# Designing a minibinder against a Chitinimonas M91 family zinc metallopeptidase

Target sequence: MNRHGVTPDLLAAGRAALRPADRGVASSTHERFTVRRGGLSNVEFADFTVQTRRAMAKLDTKYTANRMFTETNATLRASHGWVDIQRSANVNDAEAQVANRHNPNLGLYRQANGQRGAGGIGTTVNWNPDNLVVGAERRPNFIGLGHELVHAWRNAHGATMFRRSALDEFNALPAQRPAMRQARIVATGTDEGETVGLMRRPGEWMPSENHIRQEHFLLQRLDYGDYFQGGVRQF

Starting binder sequence: MSKKLSKKDLDKLEKIKEKLEEMKKNGSSSEDVLYVLIDLLEIVMDSGNEEVEKQDKKVLDNPDEKEKLDSAIEIIEILLKSNKK

Backbone model:
């Protein structure tokens, strides 16, 4: 390879292969998954990294997470994206790596007709390994990570539902607000329902928390906020 | 109770030791050393040896980079010796 004649494709491949300097390895098998140091001390960062590696390795022993990681890794390798896992002191969440998540045309979002978006979008996962509850029930911490990594898979594959912000509703004409609110409620319920596995899309393979739970011999999750109670959609 | 490390883990320890020796001789950034020490900590935690784990975590907190490298190499030698016959 001629270092002086590097083409745009070779530069892109080089960037796709490089792990960002401030990040550790979350998985020896799936290189697009990293651990971000943030403000952690050396011991905290090392311990969190090992906990993340263990949780991902445990997930990776079963079909759903293995397929999910493999597909996410391949897609992000092509798009030069990452799943960055960082420690949360409180709740778990997943944030798409986009400049403006209020743009419905971003690749993480399904199109209005239900077709997947372009995909290729990375995710920052905030994970608290000490959080062993979801709602009023116990949940192993690796399942909590798996839930957020389902969101990362959805962002990478254009399967995330667009949710109009509350600010957009506030700024809308009063006559439009009820329909806008209802659309956001429906989108939220669908997005999280599919992520937990309380809803599915016929004809598409999509991972869910409940698929992962089943493979690890754990009880199914039936609740999600006000949207699902006892496995039943409330909105 | 400690558990025996796999051959794969023992091979990783040998490679980590070689890298630490190189870093000791040639110098290295504290960030690069930290990433190598994280790889070591993972194996140490897999061993189940709580005392070695405690010592390895003290190495991670040691501000003296030379002592950090020396101590990490010593931990590896202890693990390698304890996992041979």
């Amino acid at each position: 390879m001629n270092r002086h004649g590097v083409t745009p494709d070779l530069l892109a491949a080089g960037r796709a292969a490089l792990r960002p300097a401030d990040r550790g390895v979350a998985s020896s098998t799936h290189e697009r998954f990293t651990v971000r140091r943030g403000g952690l001390s050396n011991v905290e960062f090392a311990d969190f990294t090992v906990q993340t590696r263990r949780a991902m390795a445990k997930l990776d022993t079963k079909y759903t997470a293995n397929r999910m990681f493999t597909e996410t890794n391949a897609t992000l390798r092509a798009s030069h994206g990452w799943v960055d896992i960082q420690r949360s002191a409180n709740v778990n969440d997943a944030e798409a790596q986009v400049a403006n998540r209020h743009n419905p045309n971003l690749g993480l979002y399904r199109q209005a007709n239900g077709q997947r978006g372009a995909g290729g979008i990375g995710t920052t996962v905030n994970w608290n390994p000490d959080n062993l509850v979801v709602g009023a029930e116990r949940r192993p911490n690796f399942i909590g990570l798996g839930h957020e990594l389902v969101h990362a898979w959805r962002n990478a594959h254009g399967a995330t539902m667009f949710r109009r912000s509350a600010l957009d509703e506030f700024n809308a004409l009063p006559a439009q607000r009820p329909a806008m609110r209802q659309a956001r409620i429906v989108a939220t319920g669908t997005d999280e329902g599919e992520t937990v596995g309380l809803m599915r899309r016929p004809g598409e393979w999509m991972p869910s928390e409940n698929h992962i739970r089943q493979e690890h011999f754990l009880l199914q999750r039936l609740d999600y906020g006000d949207y699902f109670q006892g496995g039943v959609r409330q909105f | 109770m400690s558990k025996k490390l796999s051959k794969k883990d023992l091979d990783k320890l040998e490679k980590i030791k070689e890298k630490l020796e190189e870093m000791k001789k040639n110098g290295s950034s504290s960030e690069d050393v930290l990433y190598v020490l994280i790889d070591l900590l993972e194996i140490v935690m897999d061993s189940g040896n709580e005392e070695v784990e405690k010592q390895d975590k003290k190495v991670l907190d040691n501000p003296d980079e030379k002592e950090k490298l020396d101590s990490a190499i010593e931990i590896i030698e202890i693990l390698l010796k304890s996992n041979k016959k």

All structures and effects on binding here are computed predictions, not measurements.

## Step 1: Y35W/L41M

Indicate whether Y35W/L41M, in helix 2 of the starting binder, raises, lowers or preserves binding.

Prediction: It lowers it sharply, so the starting design remains the incumbent. Binder Y35 hydrogen-bonds to the backbone of target A21 and R23 and rests against R23, G24 and F45. Tryptophan keeps that packing but loses the hydrogen bonds, a possible cause. M41 touches target A46 and V50 as leucine did, while binder K57 loses its salt bridge to target D47.

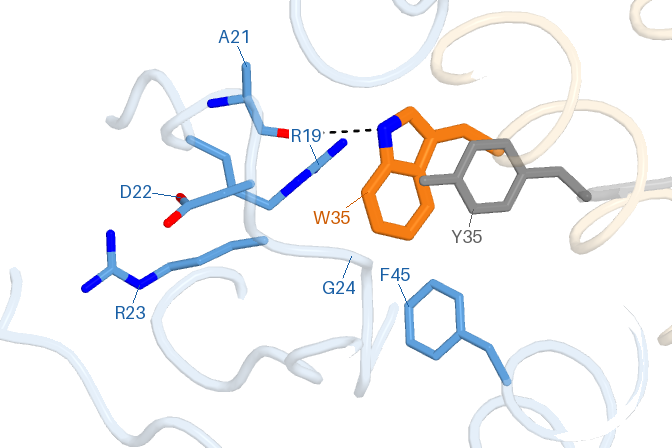
Y35W near target A21, R23, G24 and F45, with the old side chain gray, the new one orange and target residues blue. Only one of the repeated predictions is pictured each time, with dashes for its possible hydrogen bonds; a bond that most other predictions lack is treated as absent in the text.

## Step 2: E31R/L41Y/K68M

Is E31R/L41Y/K68M likely to strengthen binding?

Prediction: No, it probably weakens it greatly, and no reliable binding arrangement emerges. In the incumbent, E31 grazes target A21 and D22, L41 lies against A46 and V50, and K68 in helix 4 just reaches N42. With three simultaneous changes and no trustworthy new contacts, none can be singled out.

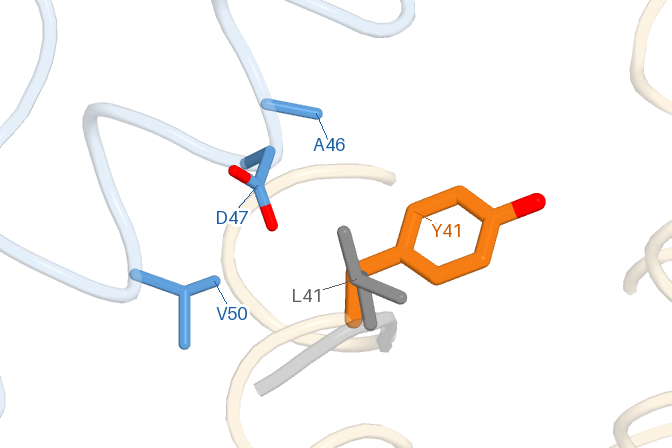
L41Y laid onto the incumbent's pose, beside target A46, D47 and V50.

## Step 3: L41I/E42R

Assume L41I/E42R is introduced. Is binding predicted to drop?

Prediction: Yes, steeply, leaving the binder's placement uncertain. Binder E42 packs against target V50 and R53 and forms a salt bridge with R53. Arginine would put like charges together there, a plausible penalty, though the branched isoleucine could also fit less well against target A46 and V50.

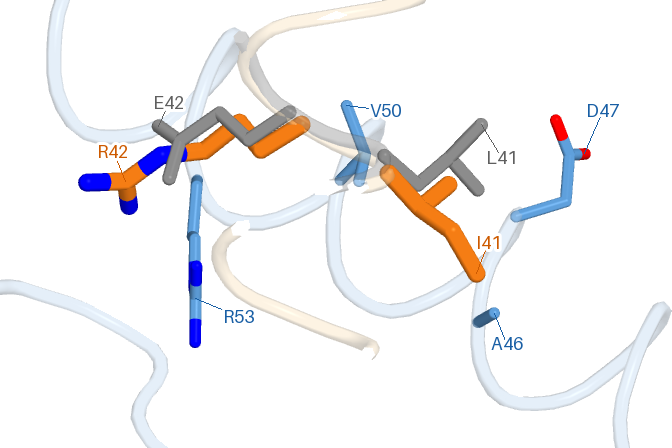
E42R and L41I laid onto the incumbent's pose, near target A46, V50 and R53.

## Step 4: L34I/L41S/D61R

Would you expect L34I/L41S/D61R to destabilise the complex?

Prediction: Yes, it is likely much less stable, and no convincing pose is found. Binder L34 covers target N42 and F45, while D61 in helix 3 touches V43. Reshaping L34, reversing the charge at 61 and shrinking L41 to a small polar serine could each disturb the fit to the target's helical face.

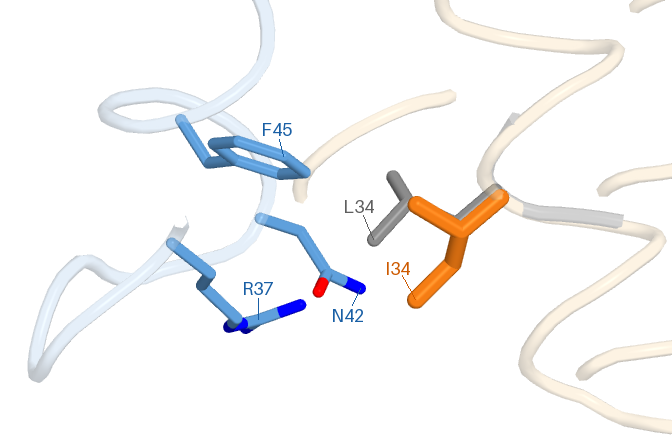
L34I laid onto the incumbent's pose, near target R37, N42 and F45.

## Step 5: Y35G/I38Y/D46Q

With Y35G/I38Y/D46Q, is binding tightened or loosened?

Prediction: Greatly loosened, by the look of it, with no dependable pose. Glycine has no side chain to replace the hydrogen bonds of binder Y35. Tyrosine may crowd the patch of target F45, A46 and T49 that I38 fills, and glutamine lacks the charge that pairs binder D46 with target R54.

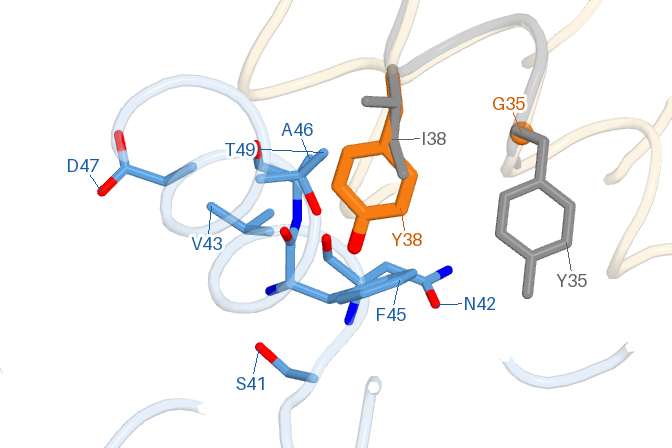
I38Y and Y35G laid onto the incumbent's pose, near target F45, A46 and T49.

## Step 6: E31V/L34D/E42M

Indicate whether E31V/L34D/E42M raises, lowers or preserves binding.

Prediction: It lowers it greatly, and the modelled arrangement is unreliable. Binder E31 has little contact to lose, so the other substitutions are likelier causes. L34D brings a charge to the nonpolar ring of target F45, and E42M removes a charge partner of target R53.

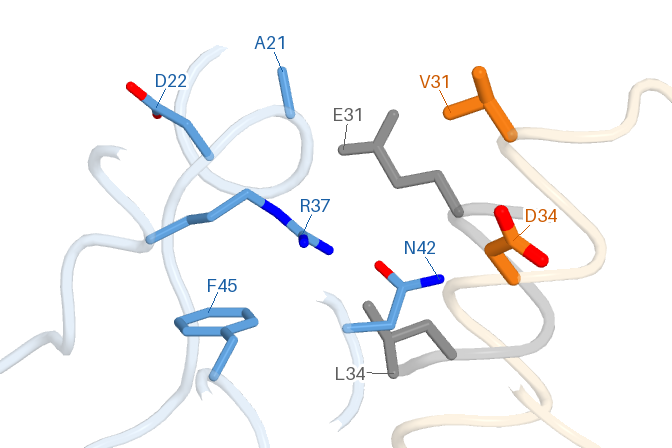
L34D and E31V near target A21, D22, N42 and F45.

## Step 7: E42F/K57N/D61Y

Is E42F/K57N/D61Y likely to strengthen binding?

Prediction: No, it probably weakens it severely, and the binder has no clear placement. Phenylalanine cannot reproduce the salt bridge from binder E42 to target R53, nor asparagine the one from K57 to target D47. Both K57 and D61 also touch target V43, so altered packing may contribute.

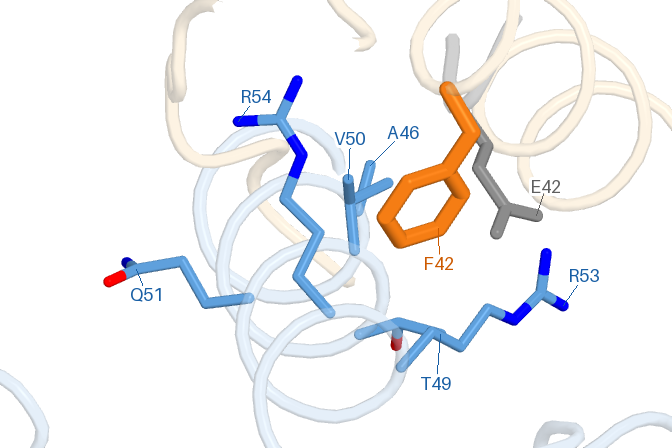
E42F laid onto the incumbent's pose, near target V50, R53 and R54.

## Step 8: Y35M/D39Q/L60I

Assume Y35M/D39Q/L60I is introduced. Is binding predicted to drop?

Prediction: Yes, by a wide margin. Binder M35 retains only the contact with target F45. D39 formed a salt bridge with target R53, whereas Q39 makes no lasting contact. I60 packs against target N42, V43 and A46 but lacks the backbone hydrogen bond from L60 to N42. Losing polar anchors at all three sites may explain the decline.

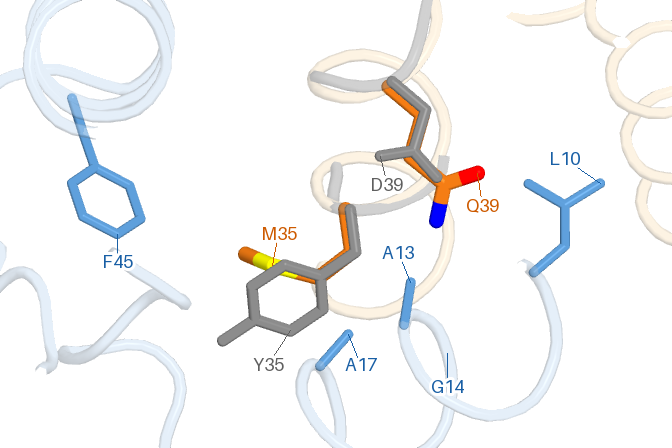
Y35M and D39Q with the old binder laid onto the new pose, showing target L10, A13, G14, A17 and F45.

## Step 9: E42Y/D46K

Would you expect E42Y/D46K to destabilise the complex?

Prediction: Yes, severely, to the point that no credible pose remains. Binder E42 and D46 pair with target R53 and R54. Replacing one acid with a neutral ring and the other with a positive lysine probably turns an attractive patch into a repulsive one.

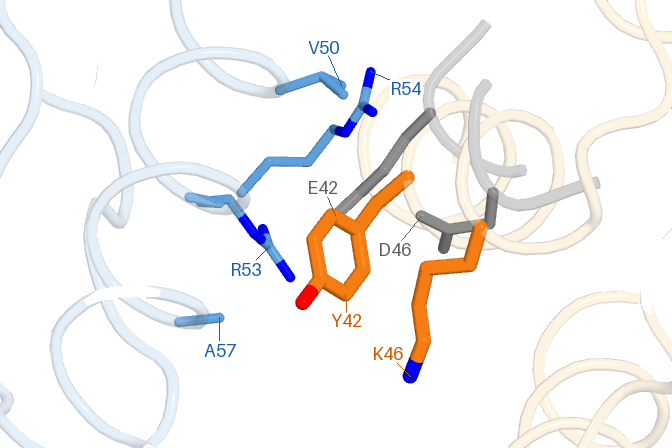
E42Y and D46K near target V50, R53 and R54.

## Step 10: E18A/Y35N

With E18A/Y35N, is binding tightened or loosened?

Prediction: Tightened, by the look of it, and this design becomes the incumbent. Binder N35 gives up tyrosine's packing but hydrogen-bonds to the backbone of target A21, and binder E31 now settles against A21. A compact amide may suit this loop's exposed backbone better than a ring does. Position 18 in helix 1 has no sustained target contact before or after, though an indirect benefit from alanine cannot be excluded.

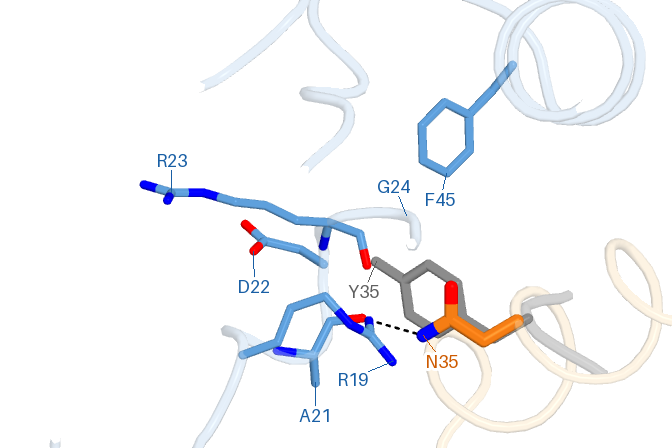
Y35N near target A21, D22, R23, G24 and F45.

## Step 11: E31W/D32W/D39E

Indicate whether adding E31W/D32W/D39E to the new incumbent raises, lowers or preserves binding.

Prediction: It lowers it markedly. Binder W31 touches target D22, R23 and F45, where glutamate touched A21 and D22, and W32 loses aspartate's faint contact with A21. E39 keeps its charge yet no longer bridges to target R53. Side-chain length may matter at 39, or the tryptophans may shift the helix.

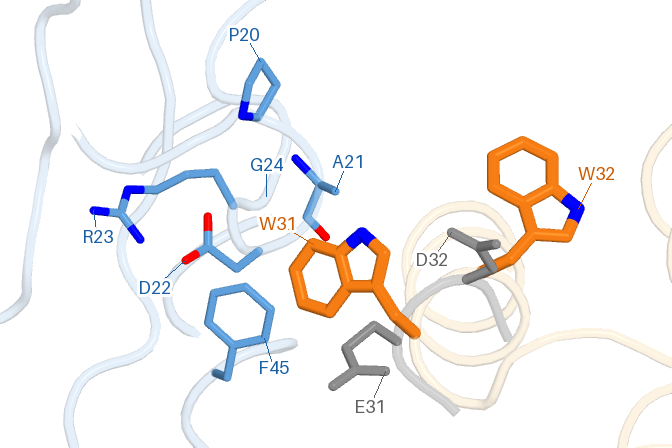
E31W and D32W near target A21, D22, R23 and F45.

## Step 12: D39Q/L41T/E42K

Is D39Q/L41T/E42K likely to strengthen binding?

Prediction: No, it probably weakens it drastically, with no trustworthy complex. Both binder acids that pair with target R53 disappear, and one becomes a lysine that should repel it. Threonine also offers less surface than L41 to target A46 and V50.

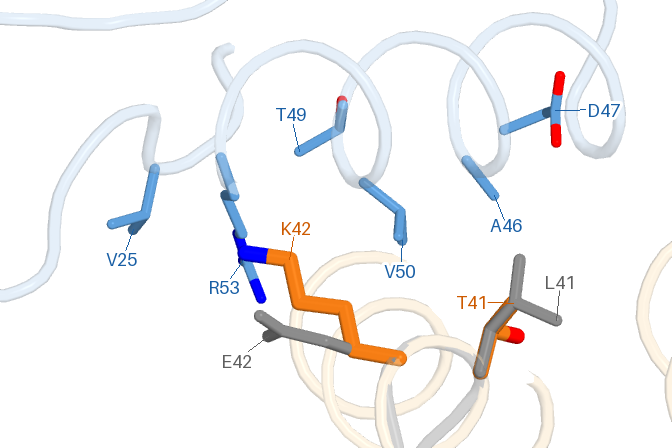
E42K and L41T laid onto the incumbent's pose, near target A46, V50 and R53.

## Step 13: D39Q/M45Y

Assume D39Q/M45Y is introduced. Is binding predicted to drop?

Prediction: Yes, substantially. Binder Y45 keeps methionine's packing against target V50 and R54 and adds a hydrogen bond to D47. However, binder K57 loses its salt bridge to D47, and Q39 loses the one to R53. Every design carrying D39Q fares poorly, which casts suspicion on it without isolating it.

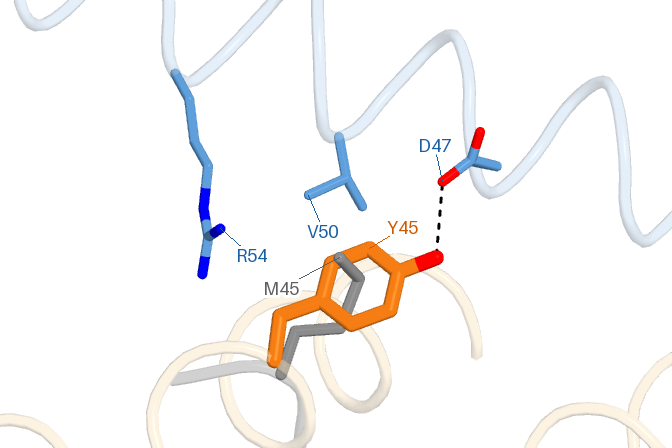
M45Y near target D47, V50 and R54.

## Step 14: D46S/L60S/D61K

Would you expect D46S/L60S/D61K to destabilise the complex?

Prediction: Yes, considerably, and the docking is no longer convincing. Serine cannot replace the charge pairing of binder D46 with target R54, and it offers little to cover target A46 as L60 does. D61K also reverses a charge beside target V43. Any of these could contribute.

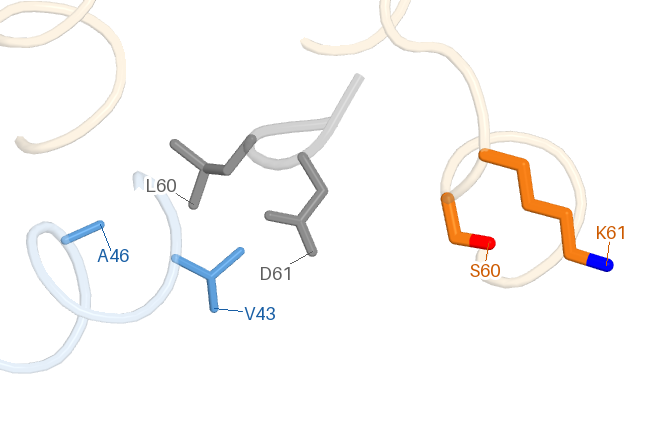
L60S and D61K laid onto the incumbent's pose, near target V43 and A46.

## Step 15: M23Q/L41Y/M45L

With M23Q/L41Y/M45L, is binding tightened or loosened?

Prediction: Tightened, it appears, making this the incumbent. Binder Y41 leaves target V50, packs against A46 and D47, and hydrogen-bonds to D47. L45 keeps V50 covered but loses methionine's contact with R54, while position 23 in helix 1 stays out of steady contact.

The K57–D47 salt bridge and the D61–V43 contact both disappear, so neither seems essential. Tyrosine plausibly takes over as the partner of target D47, though the gain belongs to the whole set. L41Y also appears in step 2, suggesting that its value depends on the accompanying residues.

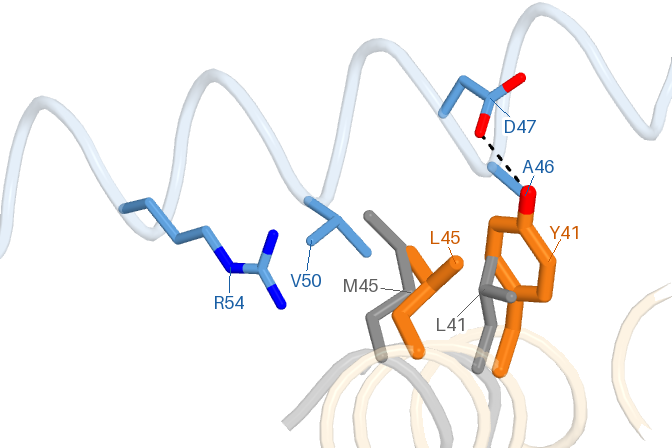
L41Y and M45L near target A46, D47, V50 and R54.

## Step 16: K15E/V36T

Indicate whether K15E/V36T raises, lowers or preserves binding relative to this incumbent.

Prediction: It lowers it sharply. Neither binder position, 15 in helix 1 or 36 in helix 2, holds a steady target contact before or after, so the contacts do not explain this. A disturbance of the binder's own fold is one possibility.

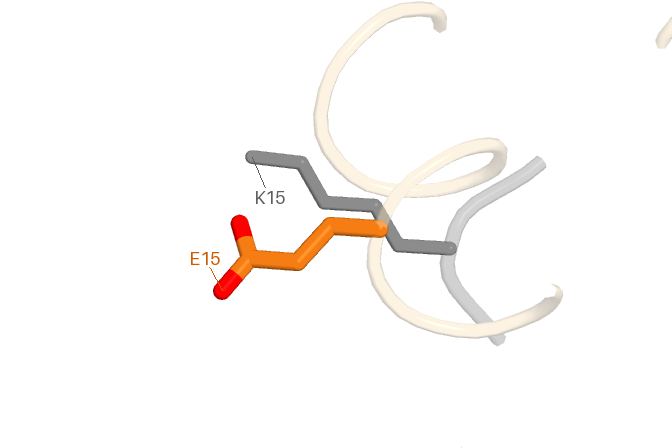
K15E, with no target residue close enough to be drawn.

## The final design

The best design comes from step 15 and carries E18A/M23Q/Y35N/L41Y/M45L. It is predicted to bind far better than the start, with a confidently modelled interface.

Final binder sequence: MSKKLSKKDLDKLEKIKAKLEEQKKNGSSSEDVLNVLIDLYEIVLDSGNEEVEKQDKKVLDNPDEKEKLDSAIEIIEILLKSNKK

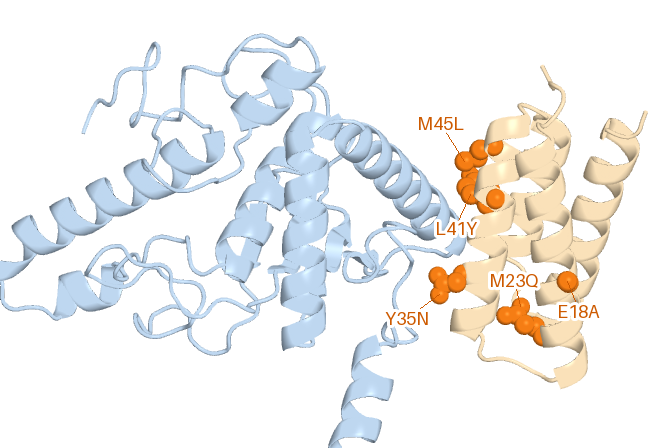
The final complex, with the target pale blue, the binder pale orange and side chains that differ from the start as orange spheres.

## What this target wants

The predictions favor an interface carried by binder helix 2, with a nonpolar centre. L34 covers target N42 and F45, I38 covers F45, A46 and T49, and L45 covers V50. Helix 3 supports it: K57 touches target V43, and L60 packs against V43 and A46 while its backbone hydrogen-bonds to N42.

Around that centre, the predictions favor polar partners. Binder D39 and E42 pair with target R53, and D46 with R54. Tyrosine at 41, alongside L45, combines packing with a hydrogen bond to target D47. At the target's loop, E31 rests against A21 and D22, and position 35 suits a small backbone partner such as asparagine, which bonds to R23 in the final model.

The predictions disfavor neutralising or reversing the three acids facing the arginines, lengthening D39, placing small polar residues at 34, 41 or 60, and adding bulky rings at 31, 32 or 38. These cautions come from combined substitutions, so each is an inference. Even positions without target contacts, such as 15 and 36, should not be assumed free to change.